# Designing a minibinder for a Butyrivibrio DUF6465 protein

The target is a DUF6465 family protein from an unclassified Butyrivibrio, possibly a single domain of it. Its binding site combines an exposed β-strand edge with a hydrophobic patch bordered by charged residues.

Target sequence: MAGKKSPATAPAKKADDLQASVELQYAGKSISYDDMVESARQYWTKDLGHKIDELKSLELYVKPEEDRVYYVANGKEVGSSTL

Starting 72-residue minibinder: GRVKWIYDVERRGRALEVTVQRGNDTPRKLAFKDAAAALRELNKRVKKEMSPAARRRAEVVFKSFFRGLENQ

This is the structural model for those sequences.
């Protein structure tokens, strides 16, 4: 359809866009932002014993052939977990 | 509810095929010569197609995966 209804609108459509999720699939594994971030947060609090409010930045790097995600917390603390 | 964007990546040597599906839409297949090309084009597409917050999360996923794939 040519999309003649300019006030596209549905609050549900906009809410879906705001809450939209991205899942990348490779070699039978699913990779999502939320899963990677949660793994890094668990490592930060449970393995390193830090408080969550001390986590200021997080860089992520996936190595799919190793089945691992790597992360650098606060530009300094390196960790990893299984995908 | 939430709309899920699925990016199914298949590697063929250096080349990649990415099948993209938004929710229940018809999947679309994209072909790229390498991971860098895929990263560039997928980031371009989400900039046009997603809200700023969803785009930023997508860009993190793409960057972390495709740059990791280049280093394999």

Every structure and binding effect described here is predicted by computation rather than measured. Each variant mutates the template, the best binder so far.

Initially, the binder's first strand pairs with target Ser21, Glu23 and Gln25 through backbone hydrogen bonds. Its second helix lies across target Val22, Leu24, Tyr26 and Tyr33 and reaches the target segment from Leu60 to Pro64.

## The strand edge and hydrophobic patch

Lys4→Tyr + Ser64→Val + Phe65→Leu is predicted to bind far worse. In the template, Lys4 forms a salt bridge with target Glu23, Ser64 meets target Leu60, and Phe65 nestles among target Leu24, Tyr26, Ile31 and Pro64. Losing the charge or the ring could matter, but the variant has no reliable pose to inspect.

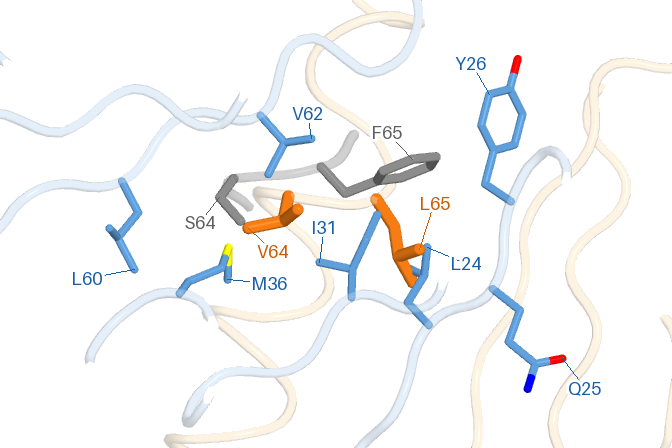
Phe65→Leu + Ser64→Val overlaid on the template's pose near target Leu24, Tyr26 and Leu60, with old side chains gray, new ones orange and target residues blue. Each close-up shows one of several predicted models, with close polar atoms joined by dashes; the text counts only contacts that most of the models share.

Tyr7→Glu + Leu69→Met also badly underperforms in silico. Binder Tyr7 originally covers target Val22 and Leu24, while Leu69 touches target Tyr26 and Pro64. A carboxylate probably suits that greasy surface poorly, though the new placement is uncertain.

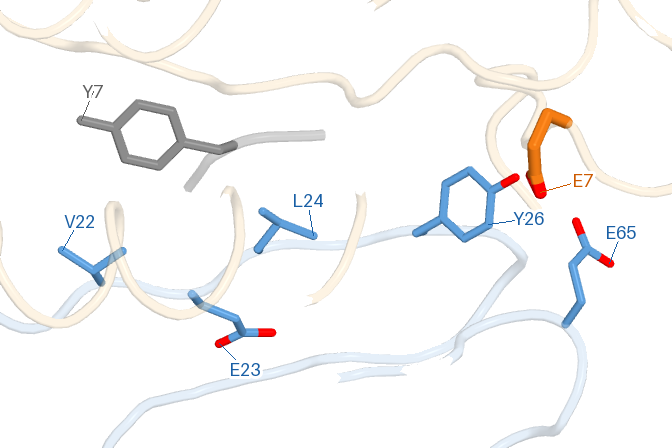
Tyr7→Glu overlaid on the template's pose beside target Val22 and Leu24.

With Phe65→Met + Leu69→Gln, predicted affinity is much lower. Both helix positions face target Tyr26 and Pro64 in the template. Flexible methionine and polar glutamine may cover these rings less well, but no dependable complex emerges.

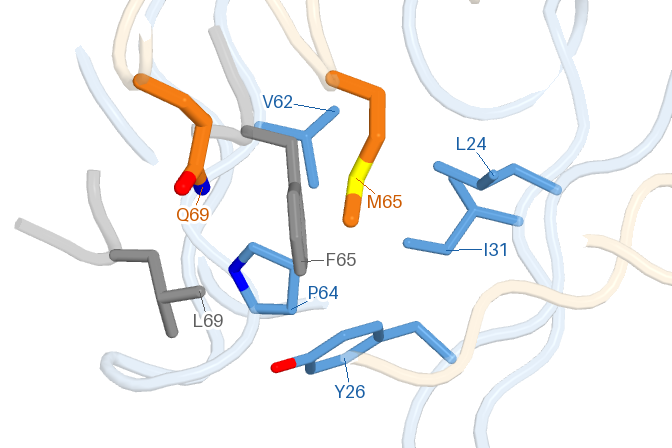
Phe65→Met + Leu69→Gln near target Leu24, Tyr26 and Pro64.

## Along the second helix

Ile6→Ala + Ala58→Lys + Val60→Ile is far less likely to bind, by the model. Binder position 6 gives up target Gln25, while positions 58 and 60 still meet target Val22 and Tyr33, respectively. Binder Ser64 loses its backbone hydrogen bond to target Val62, suggesting that the bulkier residues displace the helix.

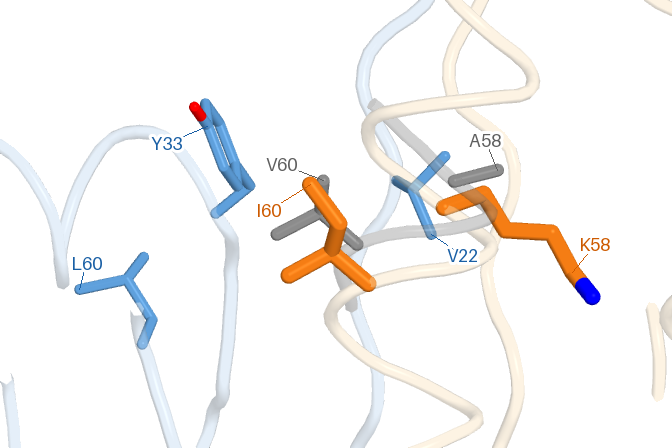
Val60→Ile + Ala58→Lys beside target Val22, Tyr33 and Leu60.

Arg57→Lys + Gly68→Glu outperforms the template in silico. Where arginine rested on target Tyr33, lysine also reaches target Val22, hydrogen-bonds to the Ala20 backbone and pairs with Asp34. Glycine offered little contact, whereas Glu68 lies against target Tyr61 and Val62 and forms a salt bridge with target Lys63. Either mutation could explain the gain, and both enter the template.

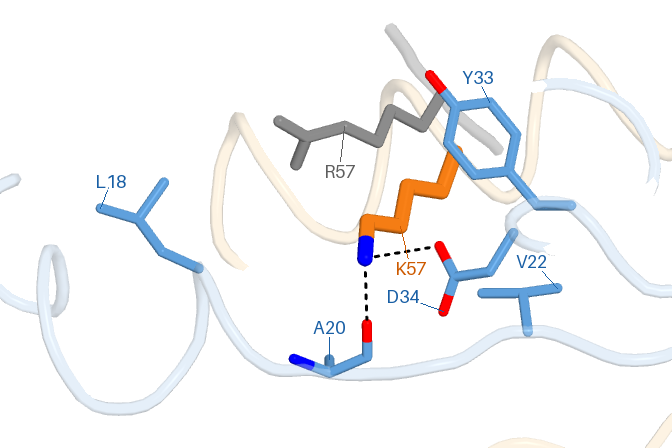
Arg57→Lys among target Ala20, Val22, Tyr33 and Asp34.

Ala53→Glu + Phe65→Tyr + Glu68→Gln lowers predicted affinity sharply. Binder position 53 still only grazes target Leu18. Tyr65 keeps the ring's contacts but brings a hydroxyl into hydrophobic surroundings, and neutral Gln68 shifts to target Pro64, losing the salt bridge. Both changes are plausible costs.

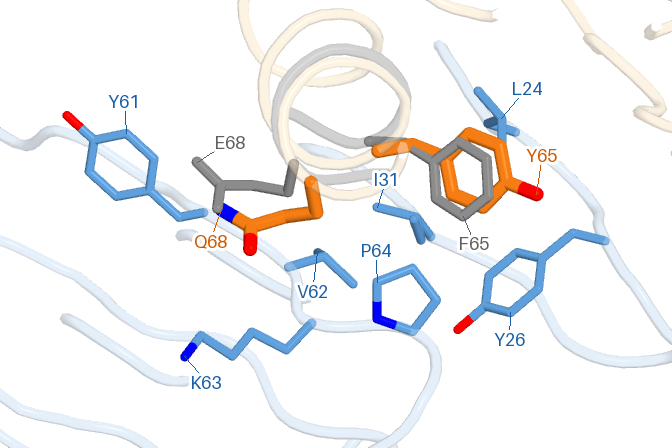
Phe65→Tyr + Glu68→Gln near target Tyr26, Lys63 and Pro64.

Ala53→Val + Arg67→Tyr is predicted to bind worse. Valine gains no real purchase on target Leu18, and Tyr67 abandons arginine's contact with target Tyr61, so the added hydrophobic surface apparently goes unused.

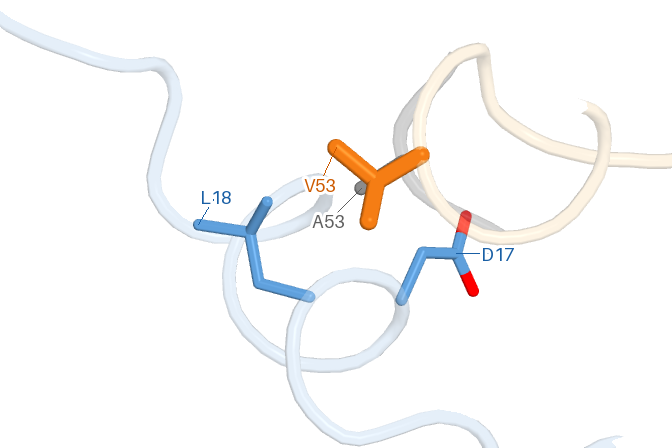
Ala53→Val beside target Asp17 and Leu18.

Tyr7→Phe + Phe65→Thr + Glu68→Asn underperforms in silico. Binder Phe7 preserves the strand contacts, but small Thr65 reaches only target Leu24. Asn68 exchanges the salt bridge for a hydrogen bond to target Glu65. The helix mutations look the likelier cause.

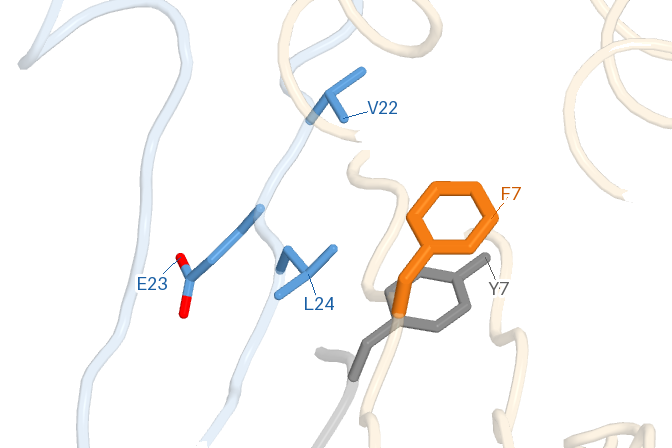
Tyr7→Phe against target Val22, Glu23 and Leu24.

For Arg56→Ala + Glu68→Ala, predicted affinity is lower. Trimming Arg56 removes a hydrogen bond to target Tyr33, and Ala68 cannot reach target Tyr61 or Lys63. Long polar side chains seem useful along this rim.

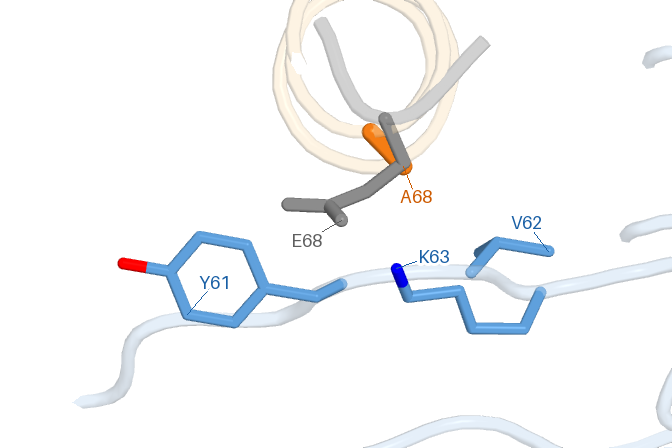
Glu68→Ala near target Tyr61, Val62 and Lys63.

## Where strand, loop and helix meet the target

Lys4→Arg + Trp5→Tyr + Tyr7→Phe leaves predicted binding about the same, and the template stays. Arginine keeps the salt bridge to target Glu23, both new rings cover target Val22, and the backbone pairing survives. The strand appears to tolerate swaps that conserve charge and aromatic character.

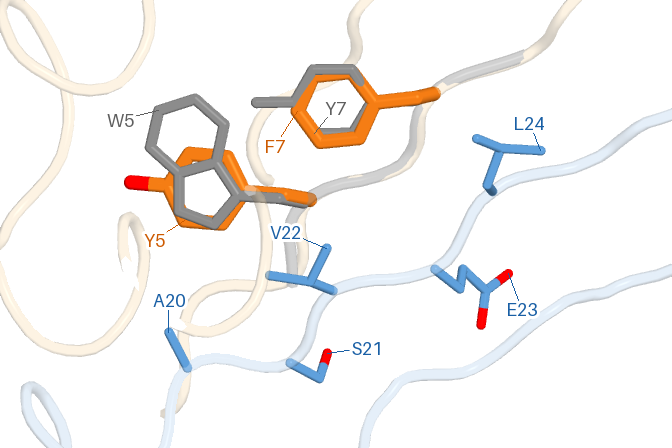
Trp5→Tyr + Tyr7→Phe along target Ala20 to Leu24.

Ala53→Glu + Ser64→Asp + Leu69→Asn is much less likely to bind, by the model. The template's Ala53 and Leu69 make only glancing contact, whereas Ser64 sits against target Leu60 and bonds to the Val62 backbone. Burying a charge there may be costly, though no trustworthy pose confirms it.

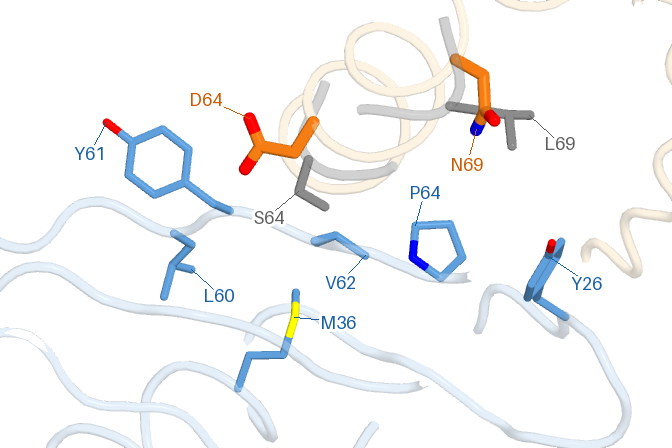
Ser64→Asp + Leu69→Asn near target Tyr26, Leu60 and Val62.

Tyr7→Phe + Ser51→Asp + Lys57→Ile is predicted to bind far worse. Phe7 stays paired but slips off target Leu24. In the binder's loop, Asp51 loses contact with target Asp17, perhaps through charge repulsion. Ile57 retains only target Tyr33, having no amino group for lysine's polar bonds.

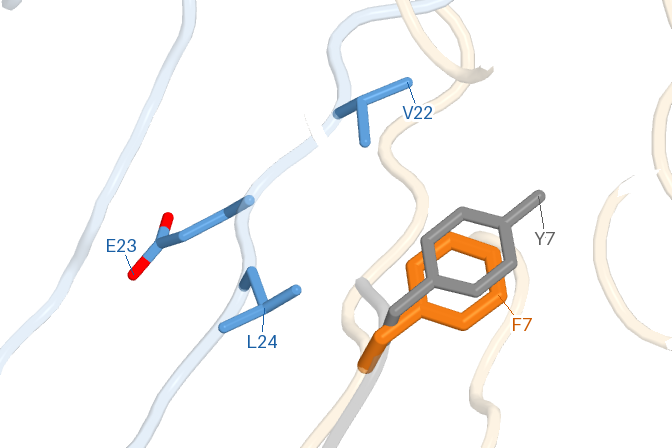
Tyr7→Phe beside target Val22, Glu23 and Leu24.

Trp5→Phe + Glu68→Ala underperforms heavily in silico. Phe5 maintains the pairing and touches target Ala20 and Val22, while Ala68 again forfeits target Tyr61 and Lys63. The contacts do not explain why this drop exceeds that of the earlier Ala68 variant.

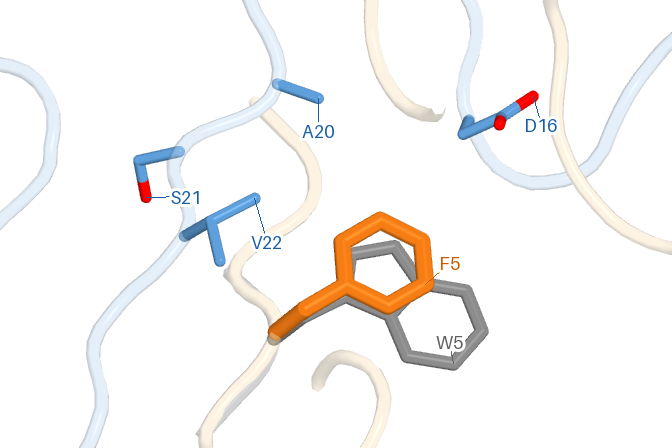
Trp5→Phe near target Ala20, Ser21 and Val22.

With Arg2→His + Ser51→Asn + Phe66→Val, predicted affinity falls steeply. His2 loses a hydrogen bond to target Gln19, and Val66 no longer reaches target Leu24. The helix's backbone bond to target Val62 also disappears. Asn51 adds contact with target Lys14, apparently too little to compensate.

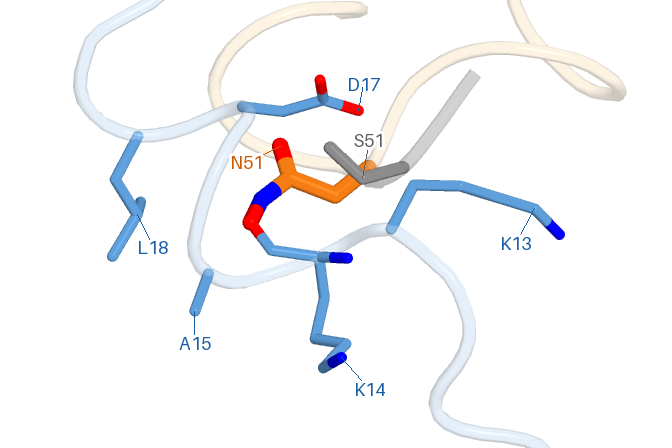
Ser51→Asn beside target Lys14 and Asp17.

Asp8→Arg + Val9→Ile + Lys57→Tyr is far less likely to bind, by the model. Arg8 leans on target Gln25, and Ile9 keeps valine's contacts. Tyr57 retains target Tyr33 but loses Ala20, Val22 and Asp34, again suggesting that hydrophobic bulk cannot replace lysine's charged tip.

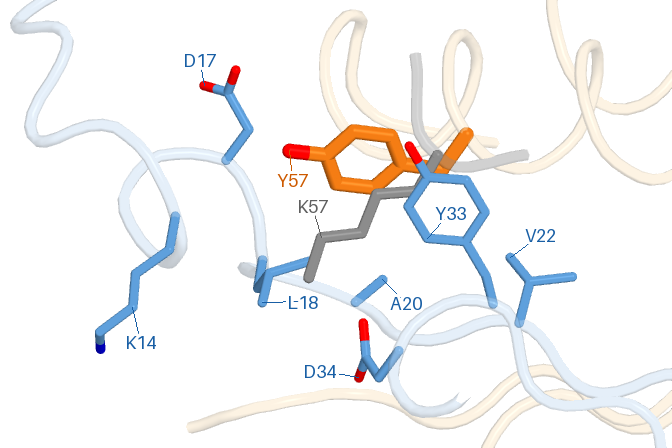
Lys57→Tyr among target Ala20, Val22, Tyr33 and Asp34.

Tyr7→Phe + Asp8→Val + Phe65→Tyr is predicted to bind much worse. Phe7 holds its contacts and Val8 meets target Gln25, but Tyr65 loses target Pro64, and binder Val9 loses target Tyr26. That last loss occurs in both Tyr65 variants, hinting that the hydroxyl disturbs local packing.

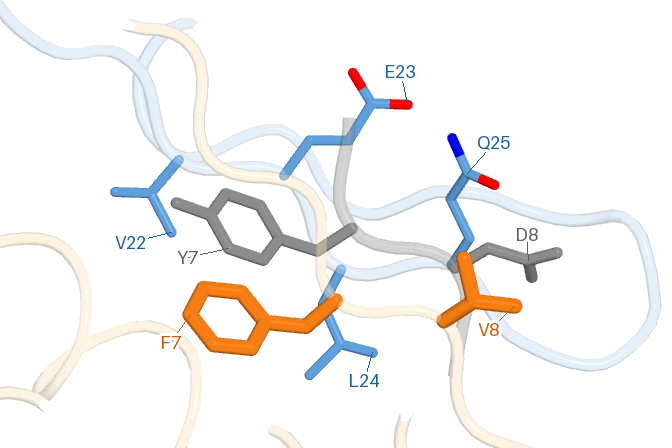
Tyr7→Phe + Asp8→Val along target Val22 to Gln25.

Lys4→His + Lys57→Ala gives lower predicted affinity. Histidine replaces the strand's salt bridge with hydrogen bonds to target Ser21 and Glu23, while alanine touches only target Tyr33. Both mutations remove a charge pair, so either may contribute.

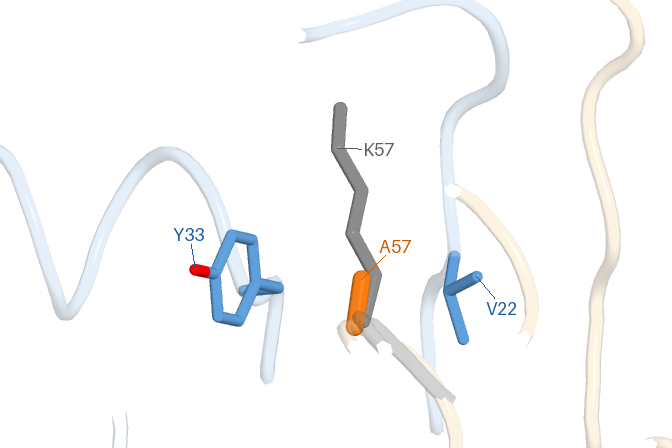
Lys57→Ala near target Val22 and Tyr33, with the template overlaid on the variant's pose.

Lys4→Arg + Ser51→Gly + Ser64→Ala is predicted to bind better and becomes the template. Arg4 keeps the salt bridge to target Glu23. Gly51 largely releases target Asp17, which binder Ala53 now engages through its backbone, perhaps helped by a more flexible loop. Ala64 preserves serine's contacts, and its methyl group may suit target Leu60 better. No variant separates these contributions.

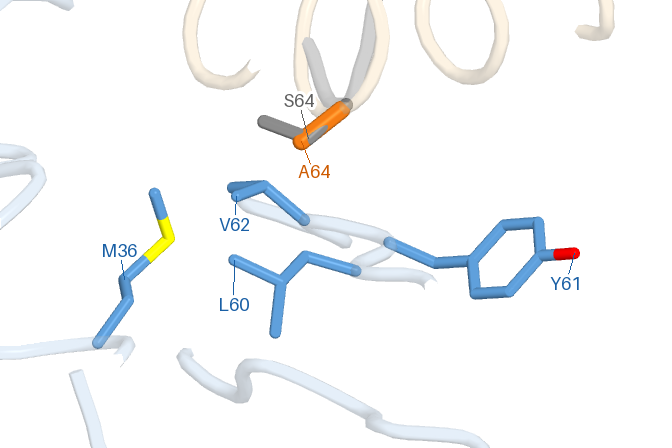
Ser64→Ala beside target Met36, Leu60 and Val62.

Ala53→Met + Phe65→Asn greatly underperforms this template in silico. Ala53 had fitted against target Asp17 and Leu18, and Phe65 had filled the hydrophobic patch. Crowding at the former or polarity at the latter could be responsible, but the variant cannot be placed with confidence.

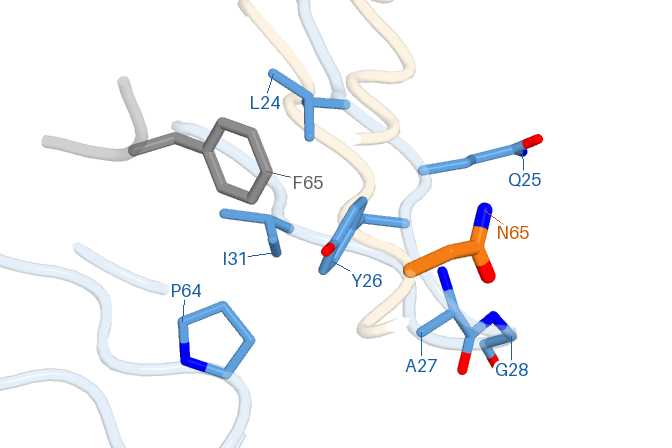
Phe65→Asn overlaid on the template's pose near target Leu24, Tyr26, Ile31 and Pro64.

## The whole interface

The best design carries Lys4→Arg + Ser51→Gly + Arg57→Lys + Ser64→Ala + Gly68→Glu. It is predicted to bind far better than the starting design, with a confidently modelled interface.

Final sequence: GRVRWIYDVERRGRALEVTVQRGNDTPRKLAFKDAAAALRELNKRVKKEMGPAARRKAEVVFKAFFRELENQ

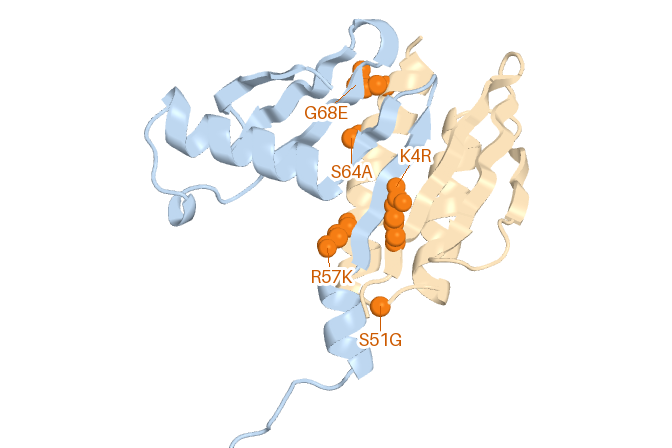
The final complex, with the target pale blue, the binder pale orange and side chains that differ from the start as orange spheres.

The predictions favor a binder strand paired with target Ser21 to Gln25, carrying a positive charge at position 4 and aromatic rings at 5 and 7. On the helix, they favor phenylalanines at 65 and 66 over target Leu24. Every variant replacing Phe65 fares worse in silico, although each carries other mutations.

Around this core, the model prefers binder Lys57 reaching the target backbone near Ala20, Glu68 against target Tyr61 and Val62, and small residues at binder positions 51, 53 and 64. The salt bridges of Lys57 and Glu68 are absent from the final model, so charge pairing may be only part of their value. The predictions argue against acidic residues at binder positions 7 and 64, smaller or more polar residues at 65, and changes that break the helix's backbone bond to target Val62.